# Fitting an antibody to an archaeal PIN domain

How can one binder suit both a greasy patch and the charges around it? This largely helical site on an archaeal PIN domain-containing protein mixes leucines, alanines and a phenylalanine with acidic and basic side chains. Burying nonpolar surface releases water, but burying a charge is costly unless it finds a polar partner.

Target sequence: MIAIDASALACFLLKEEGWREVGEALKEGALSPDLVLKEVSNAILKRFRRGEMSKEEVDAALQALSALTGRALKVEEETKYVEEAIKVAMDRGLTVFDAVYIVFSKGKNLRLMTADDRQAKAASEEGVEVRLIQAKR

Starting antibody Fv: VH: QVQLQESGPGLVKPSETLSLTCAVSGYSISDAWWFGWIRQPPGKGLEWIGSILVPFNETYNPSLKSRVTISVDTSKNQFSLKLSSVTAADTAVYYCAGTKSLSSLFLNWGQGTLVTVSS VL: QSVLTQPPSVSAAPGQKVTISCSGSSSNIELYSVSWYQQLPGTAPKKLIYDSNKRRSGIPDRFSGSKSGTSATLGITGLQTGDEADYYCGTWDSNGNLVFGGGTKLEIK

Backbone model:
């Protein structure tokens, strides 16, 4: 069981470098605040708007997100983490959105899987063990 | 050149389990996206049976889901279909279909295999 | 009882044009891209149109697709006897199912 943020989940859905490692973690079960659904959907929308994805590719990615949710990916309401997330965001120079994943991971006593170097650094500074998905050398 | 090929018994007795495999060539199914099974009763239209988001998470046609299992064998580069408790209504040509790309649903189809359910 | 509604058949003479409709709902065609498949007699279906209006590589430009609201349309111009086939539309629905139309038999007379 591992906590996962939007950067790692988007990496899997969009088959970006390192996506297979995220897939292996999802097989074992992943947990995240429900904010992750909005953030991944928004990441997909941004790529579509840039002309990087066709509508058919968007459809398939969002259907994949839906198929994972409630099975390999379980989500919980984010709202109970917001007050602590504000403090972490202020201390580490993060958005509240990013800080929610760190606070969530800490509260669940889980490692955080992320594809974002800044997120990984901030989570480590908050005492959360990190699994960073990195581009192939 | 992705190719899909269905195989399995062409005759199945009522109440038994229909079992088919789909062999994939041209790429590793561990890199696959959506794959699925579709059937077509003689003289009738296409019916989606179910799909799999590789390597996990199956989605089944609600009318069949109590009787259907789709599975993956990455070591053999194959997908499988099992349909339990068959009747004459399950007589059809069975197709596997899918794609490596994350976008194009059922871009590649197998040639199909006829399964007859008869005593 | 297909979820998507197509006319059971259409007919036209060689060289003419035809359209095949596919009617769905706000839970399928309105939300998701539509594909079209050609099934020649005795063969497996072949994808013609993906992403609602894009032709698969090698498909002649006399085949076209469009989508508006809850409906999609396959257009075929310059009809040839080799176009005689069954045609199916397909798409996602909002429950994660894949749905097909009932199929349309194109007869060239």
């Amino acid at each position: 069981m591992i906590a996962i943020d939007a950067s790692a989940l988007a990496c899997f859905l969009l088959k970006e470098e390192g996506w297979r490692e995220v897939g292996e973690a999802l097989k074992e079960g992943a947990l995240s605040p429900d904010l992750v659904l909005k953030e991944v959907s928004n990441a997909i929308l941004k790529r579509f708007r840039r002309g990087e994805m066709s509508k058919e590719e968007v459809d398939a990615a969002l259907q994949a997100l839906s198929a994972l949710t409630g099975r390999a990916l379980k989500v919980e309401e984010e709202t109970k983490y917001v007050e602590e997330a504000i403090k972490v965001a202020m201390d580490r120079g993060l958005t509240v959105f990013d800080a929610v994943y760190i606070v969530f991971s800490k509260g669940k006593n889980l490692r955080l899987m992320t594809a974002d170097d800044r997120q990984a650094k901030a989570a480590s500074e908050e005492g959360v063990e990190v699994r960073l998905i990195q581009a192939k050398r | 050149q992705v190719q899909l090929q269905e195989s399995g018994p062409g005759l199945v007795k009522p109440s038994e389990t229909l079992s088919l495999t789909c062999a994939v060539s041209g790429y590793s199914i561990s890199d696959a996206w959506w794959f699925g099974w579709i059937r077509q009763p003689p003289g009738k239209g296409l019916e989606w049976i179910g799909s799999i988001l590789v390597p996990f998470n199956e989605t089944y046609n609600p009318s069949l889901k109590s009787r259907v299992t789709i599975s993956v064998d990455t070591s053999k580069n194959q997908f499988s279909l099992k349909l339990s408790s068959v009747t004459a209504a399950d007589t059809a040509v069975y197709y596997c279909a899918g794609t490596k790309s994350l976008s194009s649903l059922f871009l590649n189809w197998g040639q199909g295999t006829l399964v007859t359910v008869s005593s | 009882q297909s979820v998507l509604t197509q006319p059971p058949s259409v007919s036209a003479a060689p060289g003419q044009k035809v359209t095949i409709s596919c009617s769905g709902s706000s839970s399928n065609i309105e939300l998701y891209s539509v594909s079209w498949y050609q099934q020649l007699p005795g063969t497996a279906p072949k994808k013609l149109i993906y992403d609602s209006n894009k032709r698969r590589s090698g498909i002649p430009d006399r085949f076209s697709g469009s989508k508006s609201g809850t409906s999609a349309t396959l257009g075929i111009t310059g009809l040839q006897t080799g176009d005689e086939a069954d045609y199916y539309c397909g798409t996602w629905d909002s429950n994660g199912n894949l749905v097909f139309g009932g199929g349309t038999k194109l007869e060239i007379k």

The structures and binding verdicts here all come from prediction rather than experiment. Antibody residues are marked heavy or light, and unmarked residues belong to the target. Numbering runs sequentially along each chain. Each design is built on and compared with the best so far, the incumbent.

## Heavy S104P

What does proline do at heavy position 104, in CDR-H3?

The design is predicted to bind far worse. The serine hydrogen-bonds to E56, which proline cannot do, and proline also restricts the backbone. No reliable pose emerges, so the cause is uncertain. The starting design remains the incumbent.

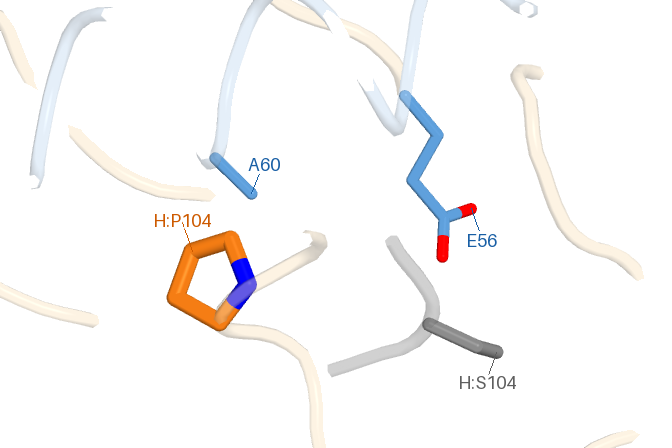
Heavy S104P is laid onto the earlier pose, with the old side chain gray, the new one orange and target E56 and A60 blue. Each close-up shows one of several predicted models, with close polar atoms joined by dashes; the text follows the consensus of the predictions, so the two can differ.

## Heavy E58Y and S103R, light Y32M and W92T

How do these replacements across both chains fare?

They are strongly disfavored by the calculation and are dropped. In the incumbent, the heavy E58 backbone hydrogen-bonds to R71, heavy S103 rests against E57, and the rings of light Y32 and light W92 meet D59 and Q63. Losing aromatic surface could matter, but the variant cannot be placed with confidence, and no replacement can be singled out.

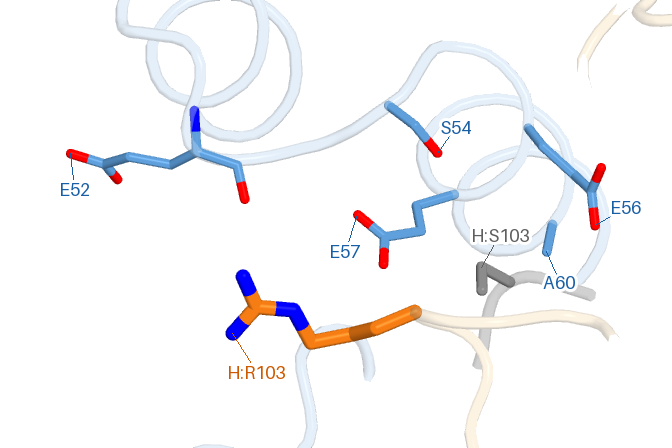
Heavy S103R is overlaid on the earlier pose near target S54, E56 and E57.

## Heavy S30V, L102G and S104H, light G96A

What follows when a leucine is removed while other side chains grow?

The combination is expected to reduce affinity, so the incumbent stays. Heavy L102 packs against L14 and E57, whereas glycine only grazes E57. Heavy H104 keeps the hydrogen bond to E56, heavy V30 meets R20, and light A96 engages Q63. Light S35 gains a bond to E56 as light S33 loses its own. The lost packing may outweigh the gains, though the effects cannot be separated.

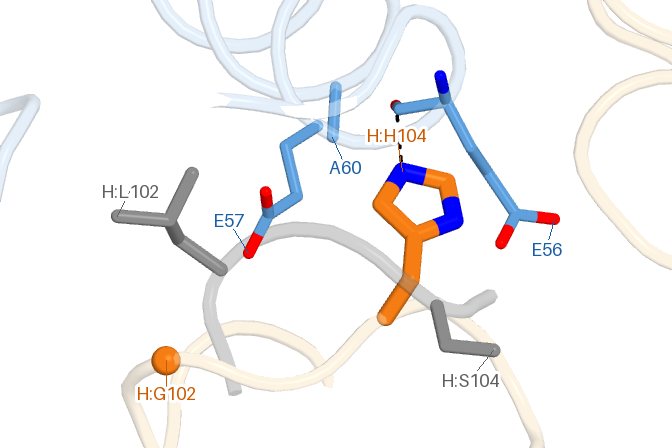
Heavy L102G and S104H appear with target E56, E57 and A60, the old binder laid onto the new pose.

## Heavy P55D, F56V and N57G, light Y32F

What comes of remodelling CDR-H2 and removing a CDR-L1 hydroxyl?

This design is predicted to bind better and becomes the incumbent. Heavy F56 reaches F12, L26, K27, L68 and A72; valine keeps F12 and L68 while taking up A64 and A67. Heavy D55 and heavy G57 make only glancing contact, giving up proline's packing on K27 and asparagine's hold on A67 and L68. Heavy W34 gains A67, and light F32 still lies against D59. A compact hydrophobe may suit this alanine-rich helix face, but credit belongs to the whole set.

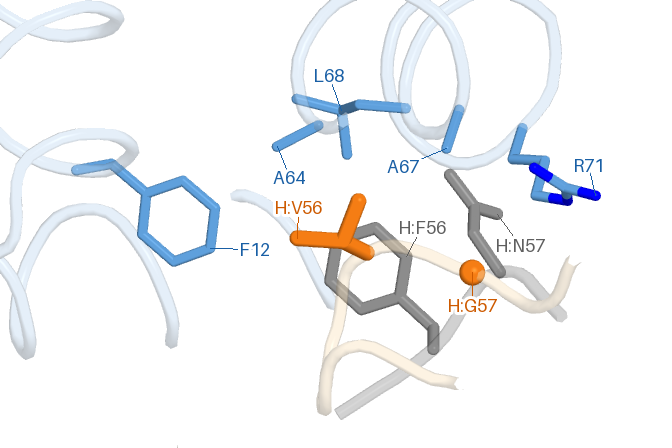
Heavy F56V and N57G face target F12, A64, A67, L68 and R71, the old binder laid onto the new pose.

## Heavy W33Y, V56Q, S104N and L105K

How does the site respond to a more polar heavy chain?

The change is computed to be highly unfavorable and is discarded. Heavy W33 covers K15, A60 and A61, heavy V56 occupies the nonpolar patch, and heavy S104 and the heavy L105 backbone bond to E56. Polar groups may fit the greasy surfaces poorly, although there is no trustworthy new complex to confirm this.

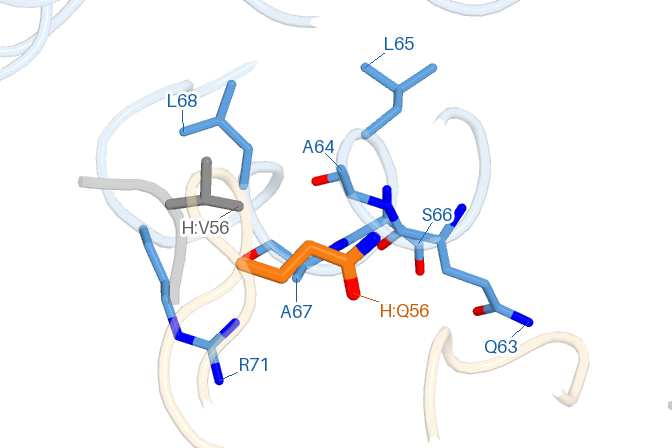
Heavy V56Q is superimposed on the earlier pose beside target A64, A67 and L68.

## Light K54Y

What is the effect of tyrosine at light position 54, in CDR-L2?

It is predicted to be severely damaging, and lysine stays. That lysine only brushes the target's S54, and the variant has no dependable pose. The contacts do not explain so large a loss.

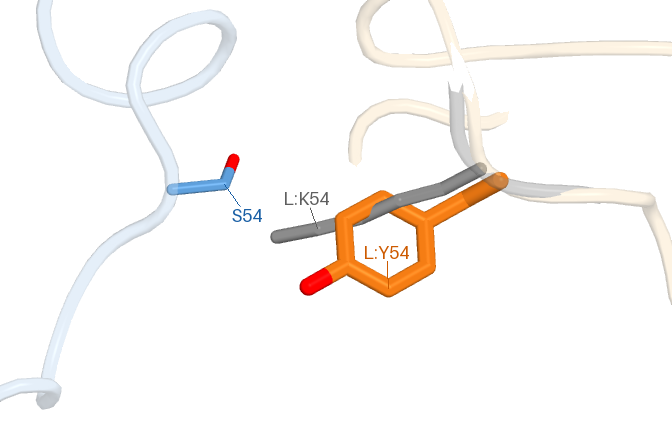
Light K54Y is laid onto the earlier pose beside target S54.

## Heavy S103G

What happens when heavy S103 loses its side chain?

Glycine is favored by the calculation and joins the incumbent. Both residues only skim E57, and heavy W34 loses its contact with A67, so added packing is not the explanation. Glycine may let CDR-H3 adopt a more comfortable backbone shape.

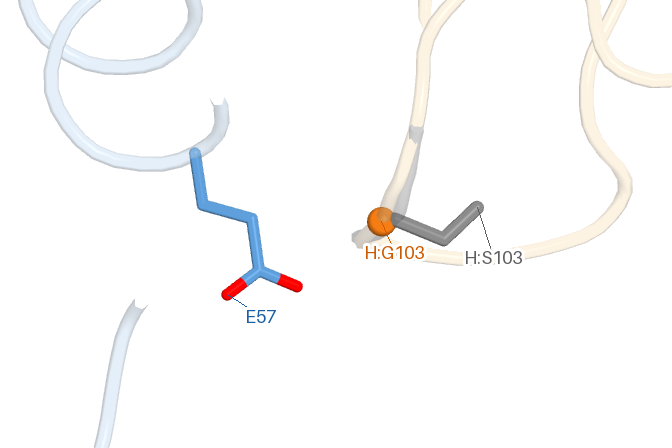
Heavy S103G is shown beside target E57.

## Heavy S104P beside heavy G103

How does proline at heavy position 104 fare in this background?

It is predicted to be tolerated, with about the same binding, so the incumbent keeps serine. The hydrogen bond to E56 disappears, proline lightly touches E56 and E57, and light D51 gains packing against K55. That bond therefore seems dispensable here. The neighbouring glycine may accommodate proline, though CDR-H2 and CDR-L1 have also changed since the earlier attempt.

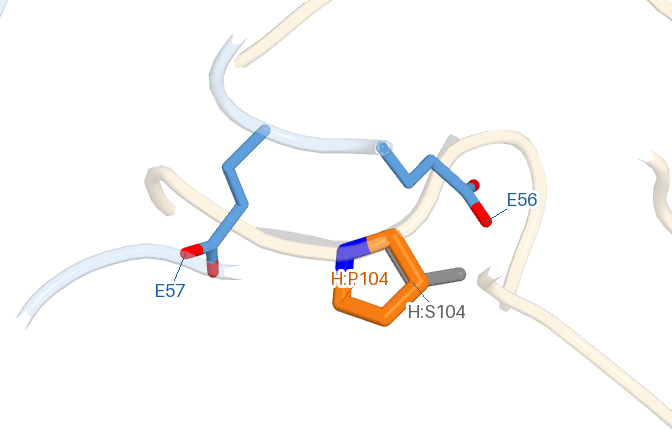
Heavy S104P sits near target E56 and E57.

## Heavy D31Y, G103R and L105F, light D51E

What do larger side chains do near the target's charges?

The design is predicted to bind much worse and is set aside. Heavy D31 forms a salt bridge with R20 that tyrosine cannot reproduce. Heavy G103 lies near E57, while heavy L105 and light D51 both bond to E56. Lost charge pairing and crowding are plausible causes, but no clear binding mode emerges to distinguish them.

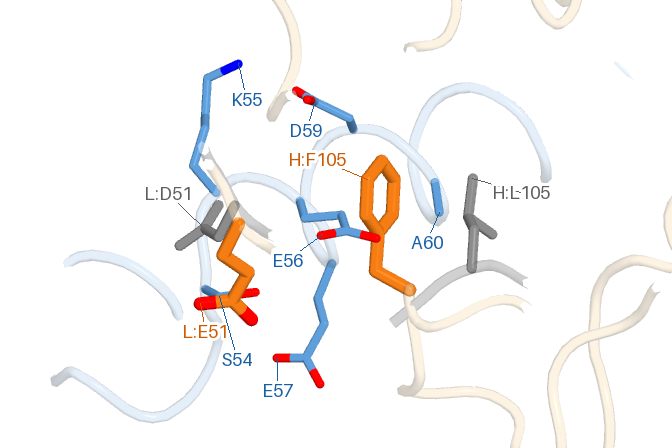
Light D51E and heavy L105F are overlaid on the earlier pose around target K55, E56, E57 and D59.

## Light G96Y

What does a ring do at light position 96, in CDR-L3?

Tyrosine is expected to reduce affinity sharply, so glycine remains. Glycine scarcely reaches Q63, while tyrosine packs against L62, Q63 and S66. Other contacts appear too, but heavy W34 loses its bond to the A60 backbone, light W92 leaves A60, and heavy L102 leaves L14. The ring may shift the antibody away from more valuable interactions.

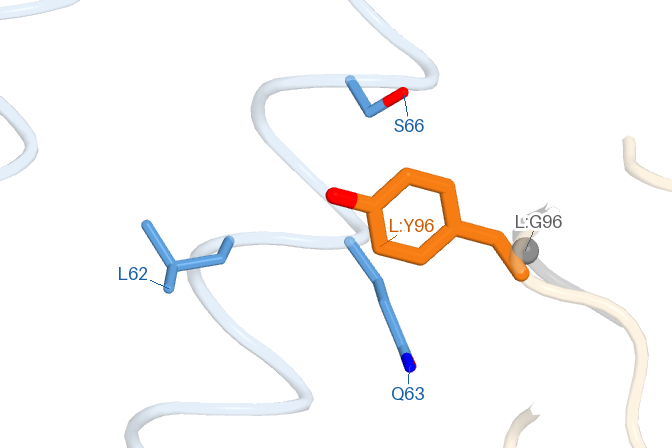
Light G96Y is shown with target L62, Q63 and S66.

## Light F32L

How does leucine compare with phenylalanine at light position 32?

Leucine is computed to be unfavorable and is not kept. Both side chains rest on D59, and light S33 gains a hydrogen bond there, but the light D93 backbone loses its bond to Q63. A flat ring may support the arrangement of these loops better than a branched chain does.

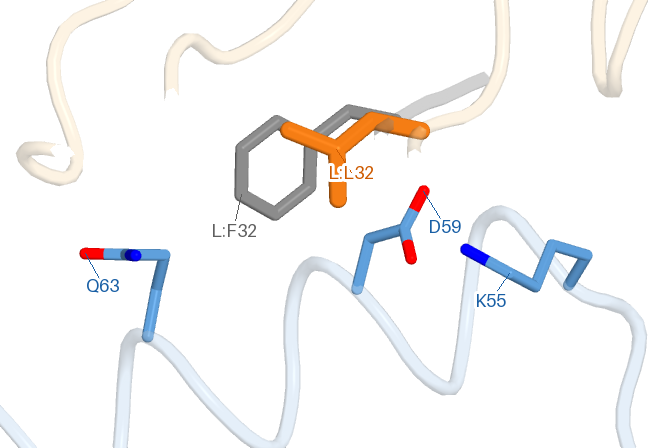
Light F32L appears with target K55, D59 and Q63.

## Heavy W34K

What happens with lysine at heavy position 34, in CDR-H1?

The replacement is heavily disfavored by the calculation, and the incumbent stands. Tryptophan hydrogen-bonds to the A60 backbone and covers Q63 and A64. The variant finds no convincing placement. Lysine can also donate hydrogen bonds, but probably lacks the shape needed here and brings a charge that is costly to bury.

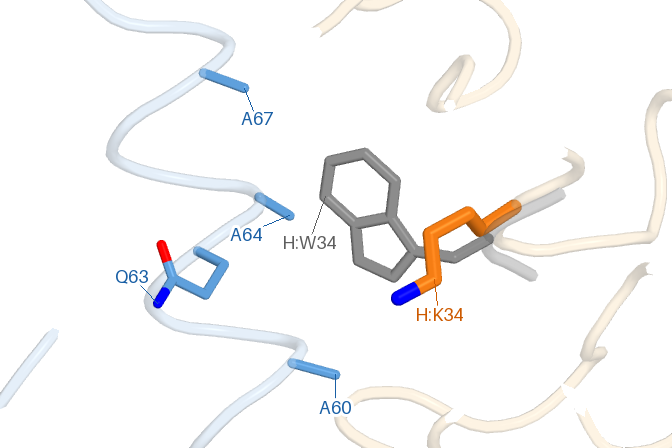
Heavy W34K is laid onto the earlier pose near target A60, Q63, A64 and A67.

## Heavy W34S

What about a small, neutral serine at heavy position 34?

This design is also predicted to bind far worse, so tryptophan stays. Serine makes no lasting target contact, and heavy V56 loses A64 and A67, although heavy W33 and heavy L53 pick up A64. Since a neutral replacement suffers too, the missing indole is the likelier shared cause.

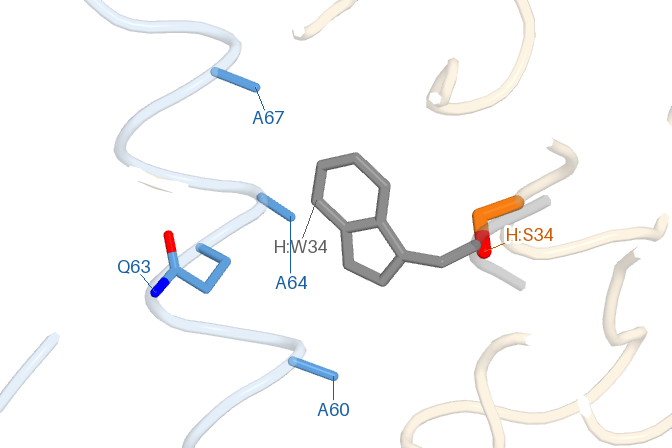
Heavy W34S is shown opposite target A60, Q63, A64 and A67.

## Heavy W34L, V56F and L105H, light G96L

What results from redistributing bulk among the loops?

The set is predicted to be very damaging and is dropped. Heavy L34 keeps Q63 but loses A64 and the bond to A60. Heavy F56 trades A64 and A67 for a broader patch including L26, K27 and A72, and light L96 meets L62 and Q63. Heavy H105 keeps its backbone bond to E56, while heavy S104 and light S33 lose their bonds to that residue. The added packing apparently cannot compensate, though no single cause is isolated.

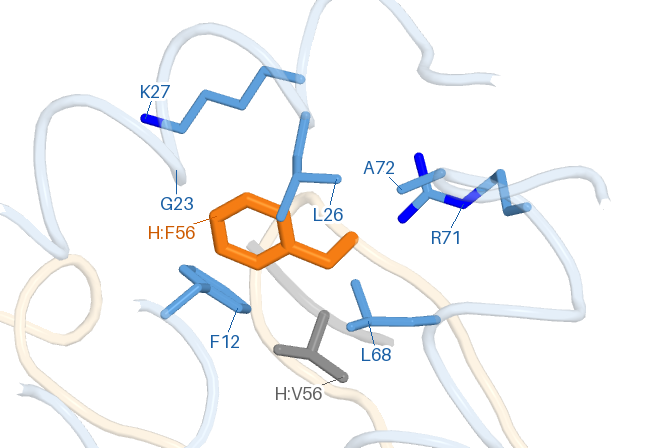
Heavy V56F appears among target F12, L26, K27, L68 and A72.

## Heavy S104R

How does arginine fare at heavy position 104?

It is expected to reduce affinity, and serine is retained. Despite its complementary charge, arginine loses the hydrogen bond to E56 and hardly touches it. Heavy D31 also leaves W19, and heavy L102 leaves L14. Because proline can forgo the same bond in this background, arginine's bulk or charge is a likelier problem than the missing bond.

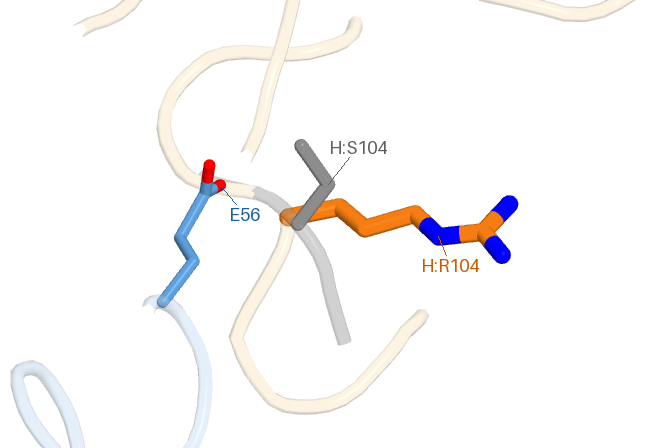
Heavy S104R is shown beside target E56.

## Heavy D31L, W34T and D55L, light S35R

What happens when aspartates become leucines, tryptophan becomes threonine and serine becomes arginine?

Together they are computed to be strongly unfavorable, leaving the incumbent in place. The set removes heavy D31's charge pairing with R20 and the heavy W34 indole. Heavy D55 is only marginally in contact with F12, K27 and L68, as is light S35 with E56. Without a credible pose, blame cannot be divided, though the other heavy W34 variants make that loss a suspect.

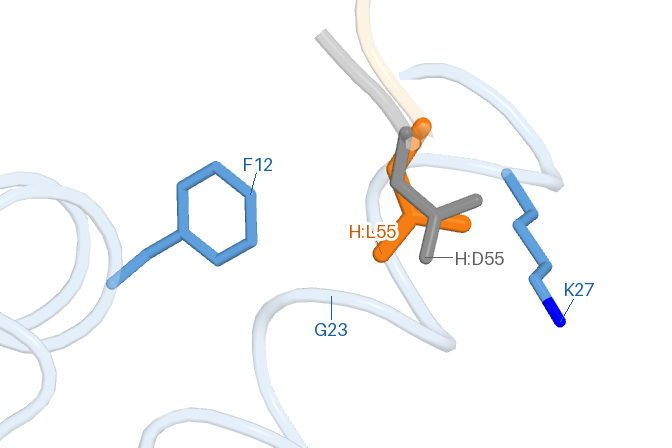
Heavy D55L is superimposed on the earlier pose near target F12, G23 and K27.

## The resulting antibody

The best design carries heavy P55D, F56V, N57G and S103G with light Y32F. It is predicted to bind far better than the start, with a confidently modelled interface.

Final sequence: VH: QVQLQESGPGLVKPSETLSLTCAVSGYSISDAWWFGWIRQPPGKGLEWIGSILVDVGETYNPSLKSRVTISVDTSKNQFSLKLSSVTAADTAVYYCAGTKSLGSLFLNWGQGTLVTVSS VL: QSVLTQPPSVSAAPGQKVTISCSGSSSNIELFSVSWYQQLPGTAPKKLIYDSNKRRSGIPDRFSGSKSGTSATLGITGLQTGDEADYYCGTWDSNGNLVFGGGTKLEIK

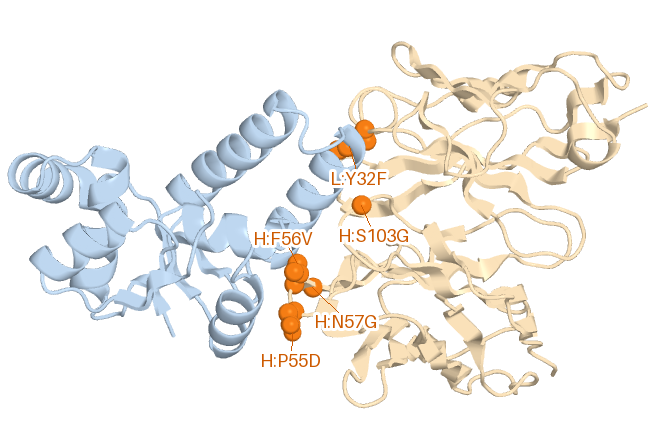
The whole final complex shows the target in pale blue, the binder in pale orange and side chains that differ from the start as orange spheres.

## What this target wants

The predictions favor aromatic cover along the target helix from D59 to A64. The evidence is clearest for tryptophan at heavy 34 and a ring at light 32, with heavy W33 and light W92 packing alongside. Compact heavy V56 covers the patch around F12 and L68, although its predicted benefit is seen only as part of a group, and heavy L102 supplies a hydrophobe against L14.

The favored design also meets charges with polar partners. Acidic heavy D31 pairs with R20, while E56 is held by basic light K47 and hydrogen bonds from heavy S104, heavy L105, light S33 and light D51. Nearby, the calculation prefers glycine at heavy 103 and a small residue at heavy 104.

The predictions argue against replacing heavy W34, adding bulk at light 96, or introducing heavy S104R or light K54Y. At this site, extra contact appears to be worth little when it displaces interactions already in place.